# Designing a minibinder for an ArsR family transcriptional regulator

The target was an ArsR family transcriptional regulator from Burkholderiales.

Target sequence: MQSSNLTRALLGTLADAYPCAMNVKALAGEVRCEPEALRKHLWLLHDLGAVCAQAEGGNFESASITDAGLALVRRHGGVAEHRSPRAMPH

Starting binder sequence: SEEDEDIIEILEEIADFIQEALDELEEARRRGGGGPSAAEIRRVTRAIRRMERAADRLKRAVLARLR

The predicted pose of the binder on its target:
């Protein structure tokens, strides 16, 4: 089902924009989803802590992915790269 | 309501995605090399399991409303 992939597409798109937020209409275009349905999905991801959504006038109008959401998307299946975890000498 | 049923469907999709992530992390742990440390896998797994539990709690709360 295409809807089973919406979470992956949404978080992946936001991860590509990290740390910048994306406008909900632009995001809806990227994932080919109605903005109204997308807002419902964003609300749930926001409530779970995977996304930080900014509301204007009572509706989410933009969203960015959180570190927790990045962990969910990047779950190290695509982490084979040498990302320095921290610049700590010890 | 129909809105609550949509919420359940979305939460189930998110839970499936979370489970997929947990399965991949378990596989990476078993492989034992060439990736993040065991400590990093544990920390990431714990964070993702917190989201799993939150999704389950929210799903249960919405299901209770549908009665």
């Amino acid at each position: 089902m295409q809807s089973s992939n919406l979470t992956r597409a949404l978080l992946g798109t936001l991860a590509d924009a990290y740390p910048c937020a994306m406008n909900v209409k632009a995001l809806a275009g990227e994932v080919r989803c109605e903005p109204e349905a997308l807002r419902k999905h964003l609300w749930l991801l926001h409530d779970l802590g995977a996304v930080c959504a900014q509301a204007e006038g009572g509706n989410f109008e933009s969203a960015s992915i959180t570190d927790a959401g990045l962990a969910l998307v990047r779950r190290h299946g695509g982490v084979a790269e040498h990302r320095s975890p921290r610049a700590m000498p010890h | 309501s129909e809105e609550d049923e949509d919420i359940i469907e979305i939460l189930e999709e998110i839970a499936d995605f979370i489970q997929e992530a947990l399965d991949e992390l378990e596989e990476a742990r078993r492989r034992g090399g060439g990736g993040p440390s065991a400590a990093e896998i544990r920390r990431v797994t714990r964070a993702i399991r917190r989201m799993e539990r939150a999704a389950d709690r929210l799903k249960r709360a919405v299901l209770a409303r549908l009665r």

All structures and binding outcomes described here were computed predictions, and none was measured in an experiment.

## The middle of the first helix and the start of the second

The first candidate was F17H+E24R. The binder's Phe17 lay against target Thr7, Arg8, Leu11 and Leu72, while its Glu24 formed a salt bridge with target Arg75. If tested, this pair was expected to come out far behind the starting design. No reliable bound arrangement emerged, so contacts could not explain the loss, and this candidate alone could not assign it to either edit.

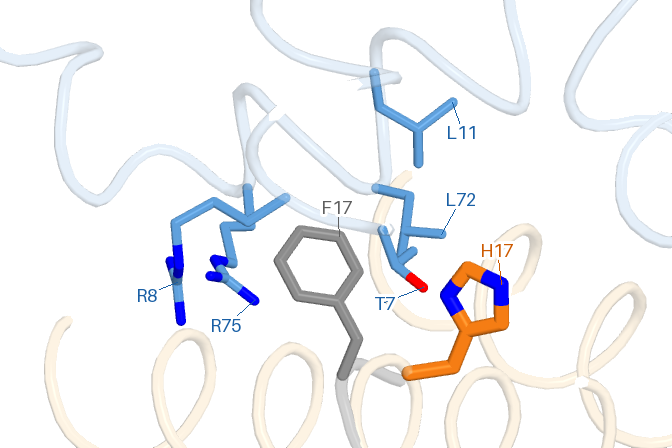
F17H, laid onto the earlier design's pose, with the old side chain in gray, the new one in orange and target Thr7, Arg8, Leu11, Leu72 and Arg75 in blue. Each close-up shows one of several predicted models, with close polar atoms joined by dashes; the text follows the consensus of the predictions, so the two can differ.

Next came E24R alone, reversing the charge that had paired with target Arg75. The binder ended up with about the same predicted binding, and the starting design stayed. Arg24 still touched Arg75 without the salt bridge. Possibly in compensation, binder Glu13 gained a hydrogen bond to target Thr7, and binder Phe17 reached target Val73.

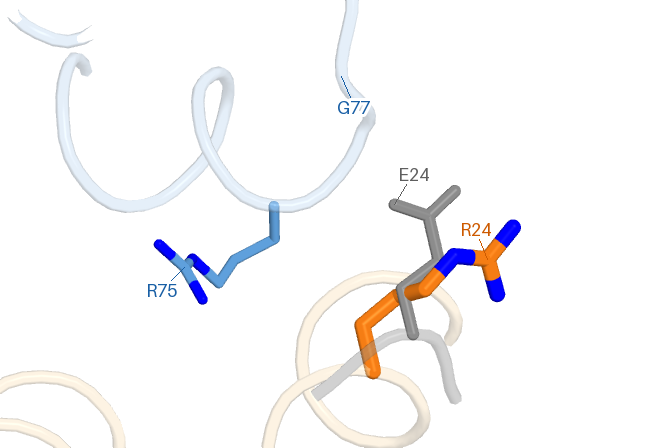
E24R beside target Arg75 and Gly77.

E24R+S37E combined that reversal with an edit at Ser37, a second-helix binder residue with no lasting target contact. With both, the binder was predicted to bind more avidly, and it became the best design so far. Its Arg24 hydrogen-bonded to the backbone of target His76, which binder Ala21 also touched. The Thr7 and Val73 contacts reappeared, while binder Glu20 lost its salt bridge to target Arg8. Since E24R alone had been neutral, S37E seemed to matter, although Glu37 made no steady contact that would explain how.

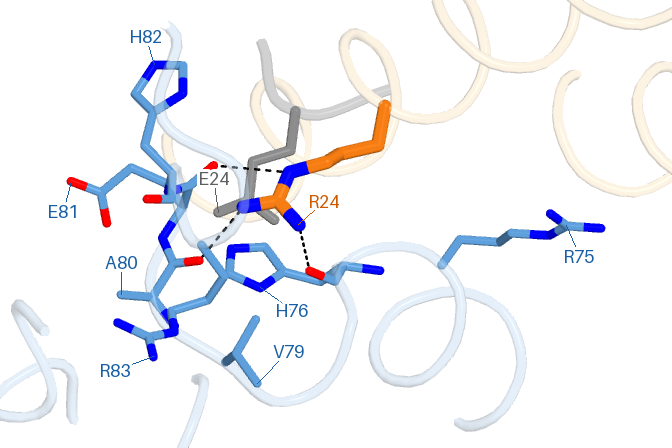
E24R with target Arg75, His76 and the stretch from Val79 to Arg83.

## Along the first helix

E13P+L25I altered binder Glu13, which touched target Asn5 and hydrogen-bonded to Leu6 and Thr7, and binder Leu25, which rested on target Arg75. In a test, this candidate would be expected to trail the best design so far. Ile25 still met Arg75, but Pro13 only grazed the target, and contacts with target Leu44 and Leu48 were lost as others formed at Ala71 and His76. Proline could not replace glutamate's hydrogen bonds and may have distorted the helix, though its effect was not isolated.

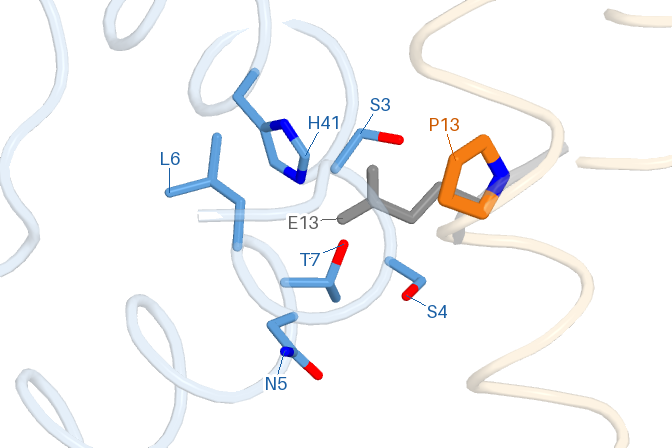
E13P near target Ser3 through Thr7 and His41.

I10G+E20Q removed the side chain of binder Ile10 from among target Lys40, His41 and Leu44, and neutralized binder Glu20, a hydrogen-bond partner of target His76. Modelled binding ended up much as before, and the pair was not kept. Gln20 preserved the hydrogen bond, whereas Gly10 hardly reached the target. Binder Ile7 lost contact with Leu44 and binder Ile14 gained it, perhaps cushioning the change.

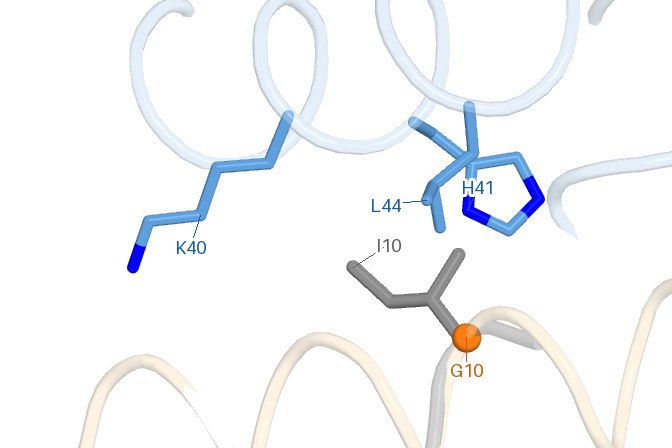
I10G opposite target Lys40, His41 and Leu44.

## Around target Leu72 and Arg75

V44D placed a carboxylate on the binder's second helix, where Val44 had only brushed target Ala71 and Arg75. With this edit, predicted binding strengthened, and the candidate became the best design so far. Asp44 settled against both residues and formed a salt bridge with Arg75, which binder Ile48 now touched as well. A marginal nonpolar contact had probably given way to a more useful charge pair.

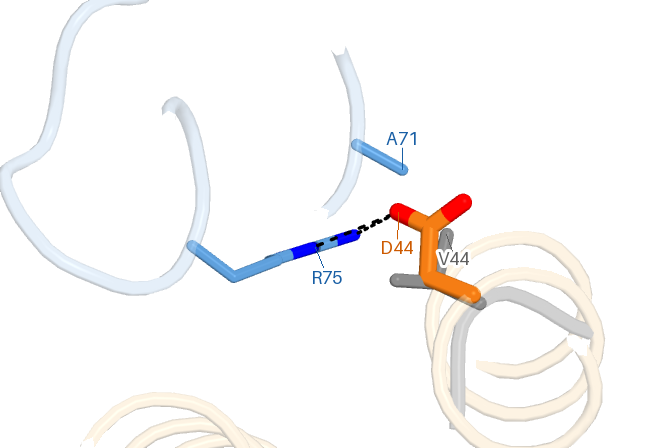
V44D beside target Ala71 and Arg75.

A28E, made on the design now carrying E24R+S37E+V44D, changed a first-helix alanine that had no stable target partner. The candidate was predicted to come out level and was set aside. Binder Glu28 did form a salt bridge with target Arg75, but a second acid may have added little to an arginine already paired with Asp44.

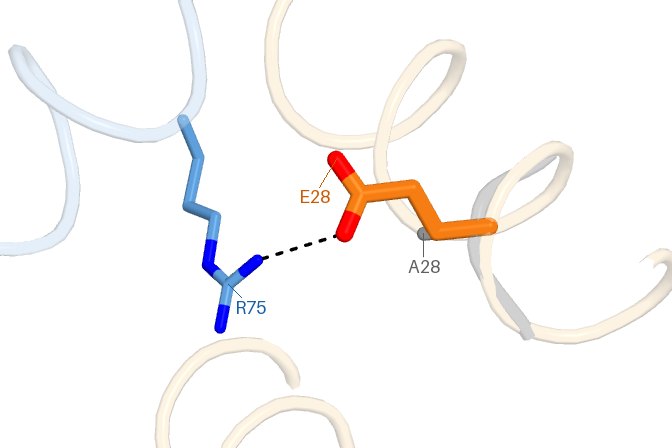
A28E beside target Arg75.

I18V shortened a binder side chain that leaned on target Leu72. Computed binding ended up about the same, and Ile18 stayed. Valine still reached Leu72, which apparently sufficed, even though binder Ile14 lost touch with target Leu48.

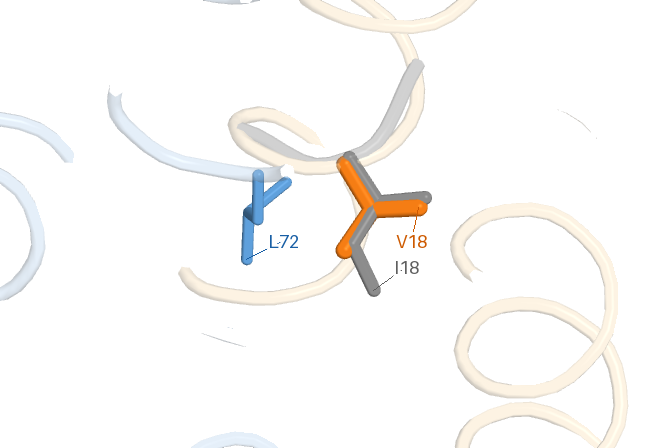
I18V next to target Leu72.

## The periphery and the center

E5Y replaced an early first-helix glutamate that did not steadily engage the target. With tyrosine there, the binder was expected to bind just as before, and the edit was dropped. Tyr5 found no partner either, so its ring presumably had no target surface to bury.

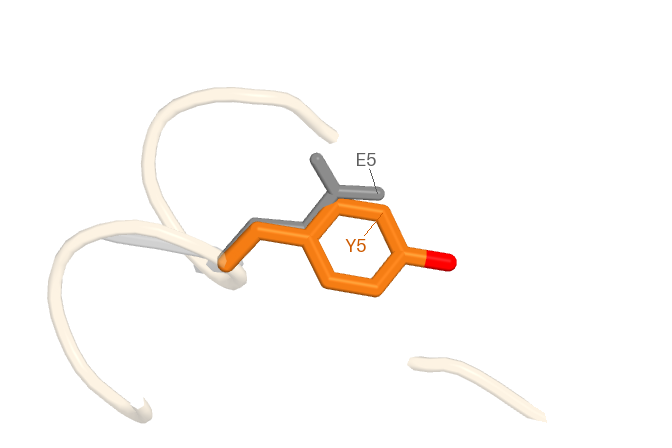
E5Y, with no target residue close enough to be drawn.

F17H was then made alone. By now binder Phe17 touched target Thr7, Arg8, Leu11, Leu72, Val73 and His76. If tested, the candidate was expected to fall behind the best design so far. His17 kept Thr7, Arg8 and Leu72 but lost the others, the binder shifted on the target, and its Glu20 lost the hydrogen bond to His76. The smaller, more polar ring probably suited this largely nonpolar site less well.

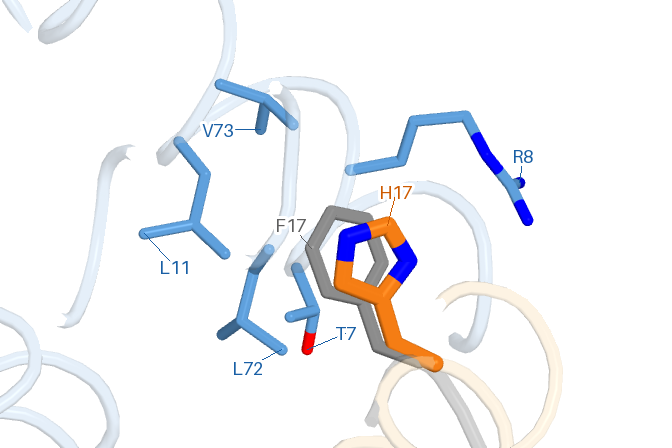
F17H, with the old binder laid onto the new pose, among target Thr7, Arg8, Leu11, Leu72 and Val73.

## The contact faces of both helices

A28E+A55L changed two binder alanines: Ala28, which lacked a steady contact, and Ala55, which touched target Leu48. Predicted binding ended up essentially unchanged, and neither edit was kept. Glu28 again paired with target Arg75, while Leu55 met only Leu48, suggesting that extra bulk was tolerated but found nothing new.

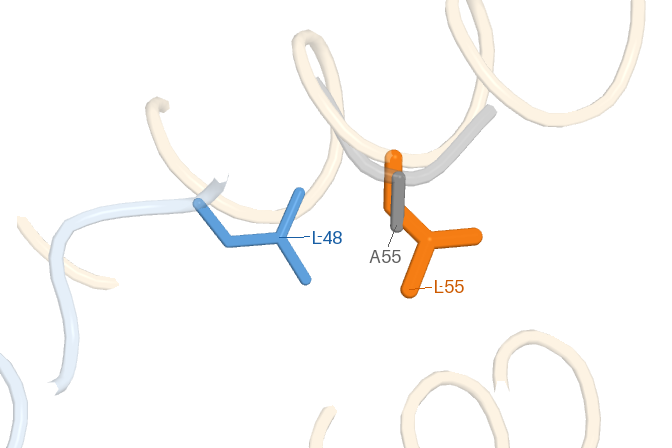
A55L against target Leu48.

R24T replaced the binder arginine that lay against target His76 and hydrogen-bonded to its backbone. With threonine, the binder was predicted to hold the target about as well, and Arg24 stayed. Thr24 touched target Arg75 instead, so the backbone hydrogen bond appeared dispensable.

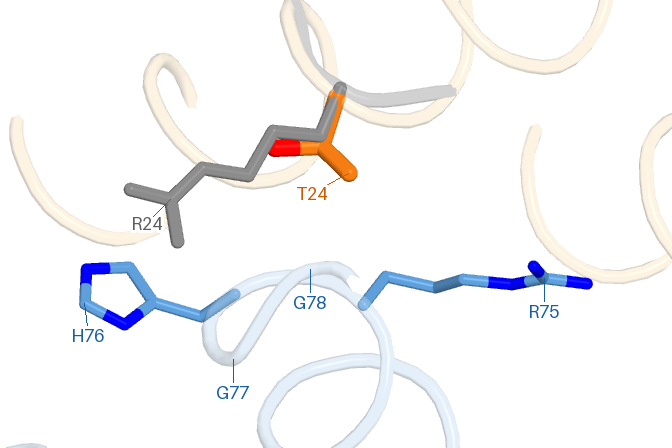
R24T near target Arg75, His76, Gly77 and Gly78.

I48T introduced a smaller, polar side chain where binder Ile48 sat against target Leu72 and Arg75. It was predicted to come out behind the best design so far. Thr48 only skimmed target Ala71 and Leu72, binder Asp44 lost its close packing with Arg75, and binder Phe17 and Ala21 lost contacts too. Nonpolar bulk here likely helped seat both helices.

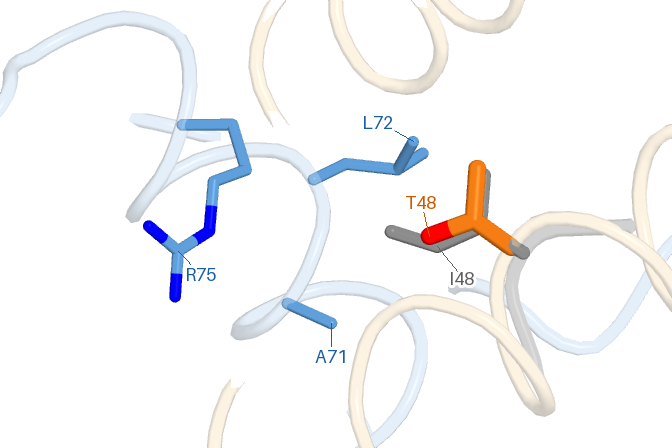
I48T facing target Ala71, Leu72 and Arg75.

## The binder's amino-terminal end

E2R+E5Y exchanged two binder glutamates, neither in regular contact with the target. Modelled binding ended up about where it had been, and the pair was left out. The new residues made no lasting contact either, suggesting that charge at these positions mattered little.

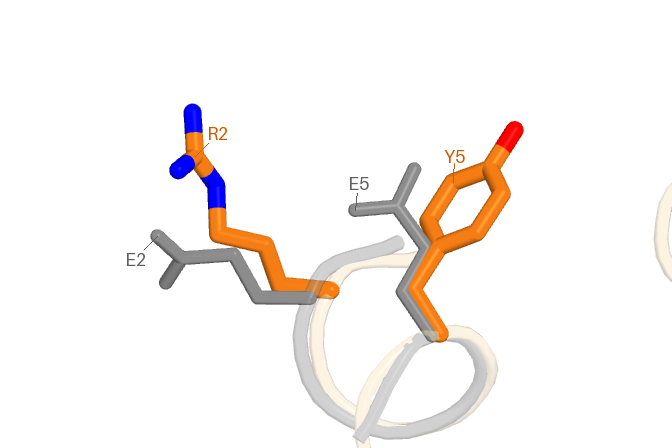
E2R+E5Y, with no target residue near enough to be drawn.

D6Q+A55L altered binder Asp6, salt-bridged to target Lys40, and binder Ala55, adjacent to target Leu48. With these edits, predicted affinity held steady, and neither was carried forward. Gln6 hydrogen-bonded to Lys40, and Leu55 again met Leu48. At this edge, a neutral hydrogen bond seemed able to stand in for the charge pair.

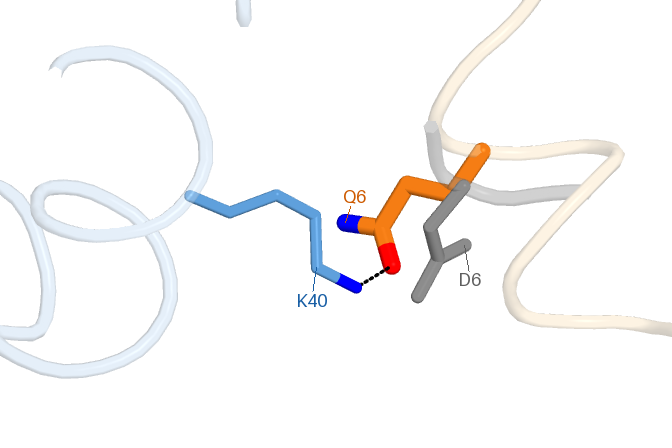
D6Q beside target Lys40.

## The flanks of the central patch

E13V+A21L replaced binder Glu13, hydrogen-bonded to the backbone of target Leu6 and Thr7 and to the Thr7 side chain, and enlarged binder Ala21, which lay against target Arg75 and His76. If tested, the pair was expected to finish far behind the best design so far. Val13 touched target Ser3 and Ser4 without those bonds, and Leu21 met Leu72 and Arg75. Binder Phe17 lost Thr7 and Val73, and binder Ile18 lost Leu72. Missing hydrogen bonds, crowding by leucine or both could have been responsible.

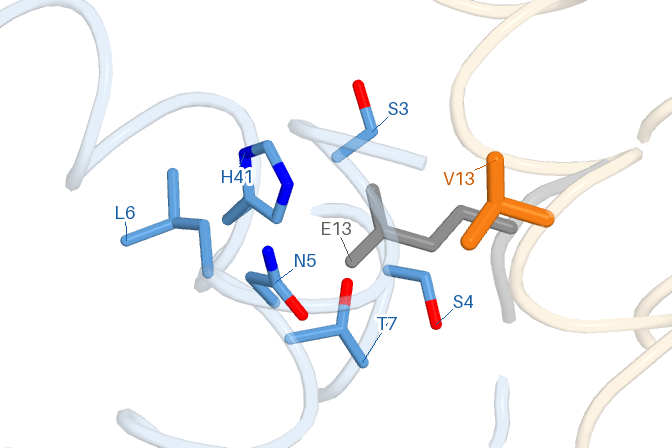
E13V near target Ser3 through Thr7 and His41.

I48L swapped the binder isoleucine touching target Leu72 and Arg75 for its isomer. Predicted binding ended up about equal, and Ile48 stayed. Leu48 of the binder kept the Leu72 contact but not Arg75, while binder Met51 traded target Leu72 for the target's Leu48. Taken with I48T, this suggested that nonpolar bulk mattered more than exact branching.

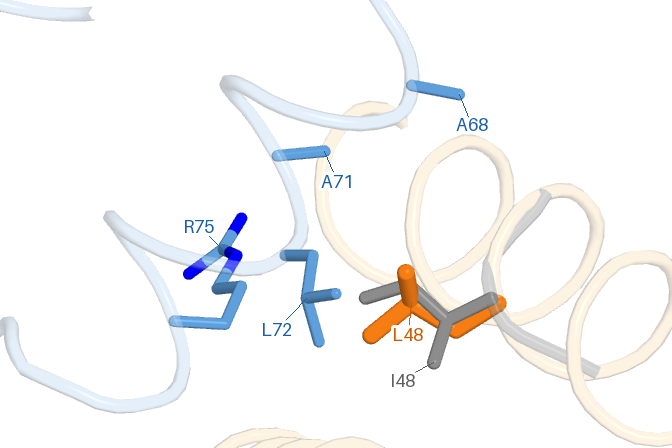
I48L facing target Ala68, Ala71, Leu72 and Arg75.

## The interface as a whole

The best design overall carried E24R+S37E+V44D. It was predicted to bind far better than the starting design, through a confidently modelled interface.

Final binder sequence: SEEDEDIIEILEEIADFIQEALDRLEEARRRGGGGPEAAEIRRDTRAIRRMERAADRLKRAVLARLR

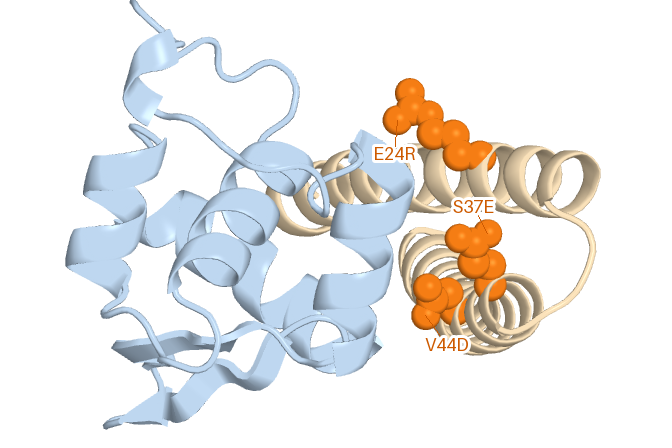
The final complex, with the target in pale blue, the binder in pale orange and the side chains changed by E24R+S37E+V44D as orange spheres.

The predictions favored a nonpolar center on the binder: phenylalanine at position 17 against target Leu11, Leu72 and Val73, and isoleucine or leucine at 48 against Leu72. Around it they favored aspartate at binder position 44, paired with target Arg75, and the combination of Arg24 and Glu37, although threonine later served as well at 24. They also supported keeping binder Glu13 for its hydrogen bonds to target Leu6 and Thr7, and a small residue at 21, though both inferences rested on paired edits.

The changes to avoid were smaller, polar side chains at binder positions 17 and 48 and, less certainly, proline or valine at 13 and added bulk at 21. A second acid for target Arg75 brought no predicted gain, and the edits tried at binder positions 2, 5, 6, 10, 18, 20 and 55 were tolerated without evident benefit.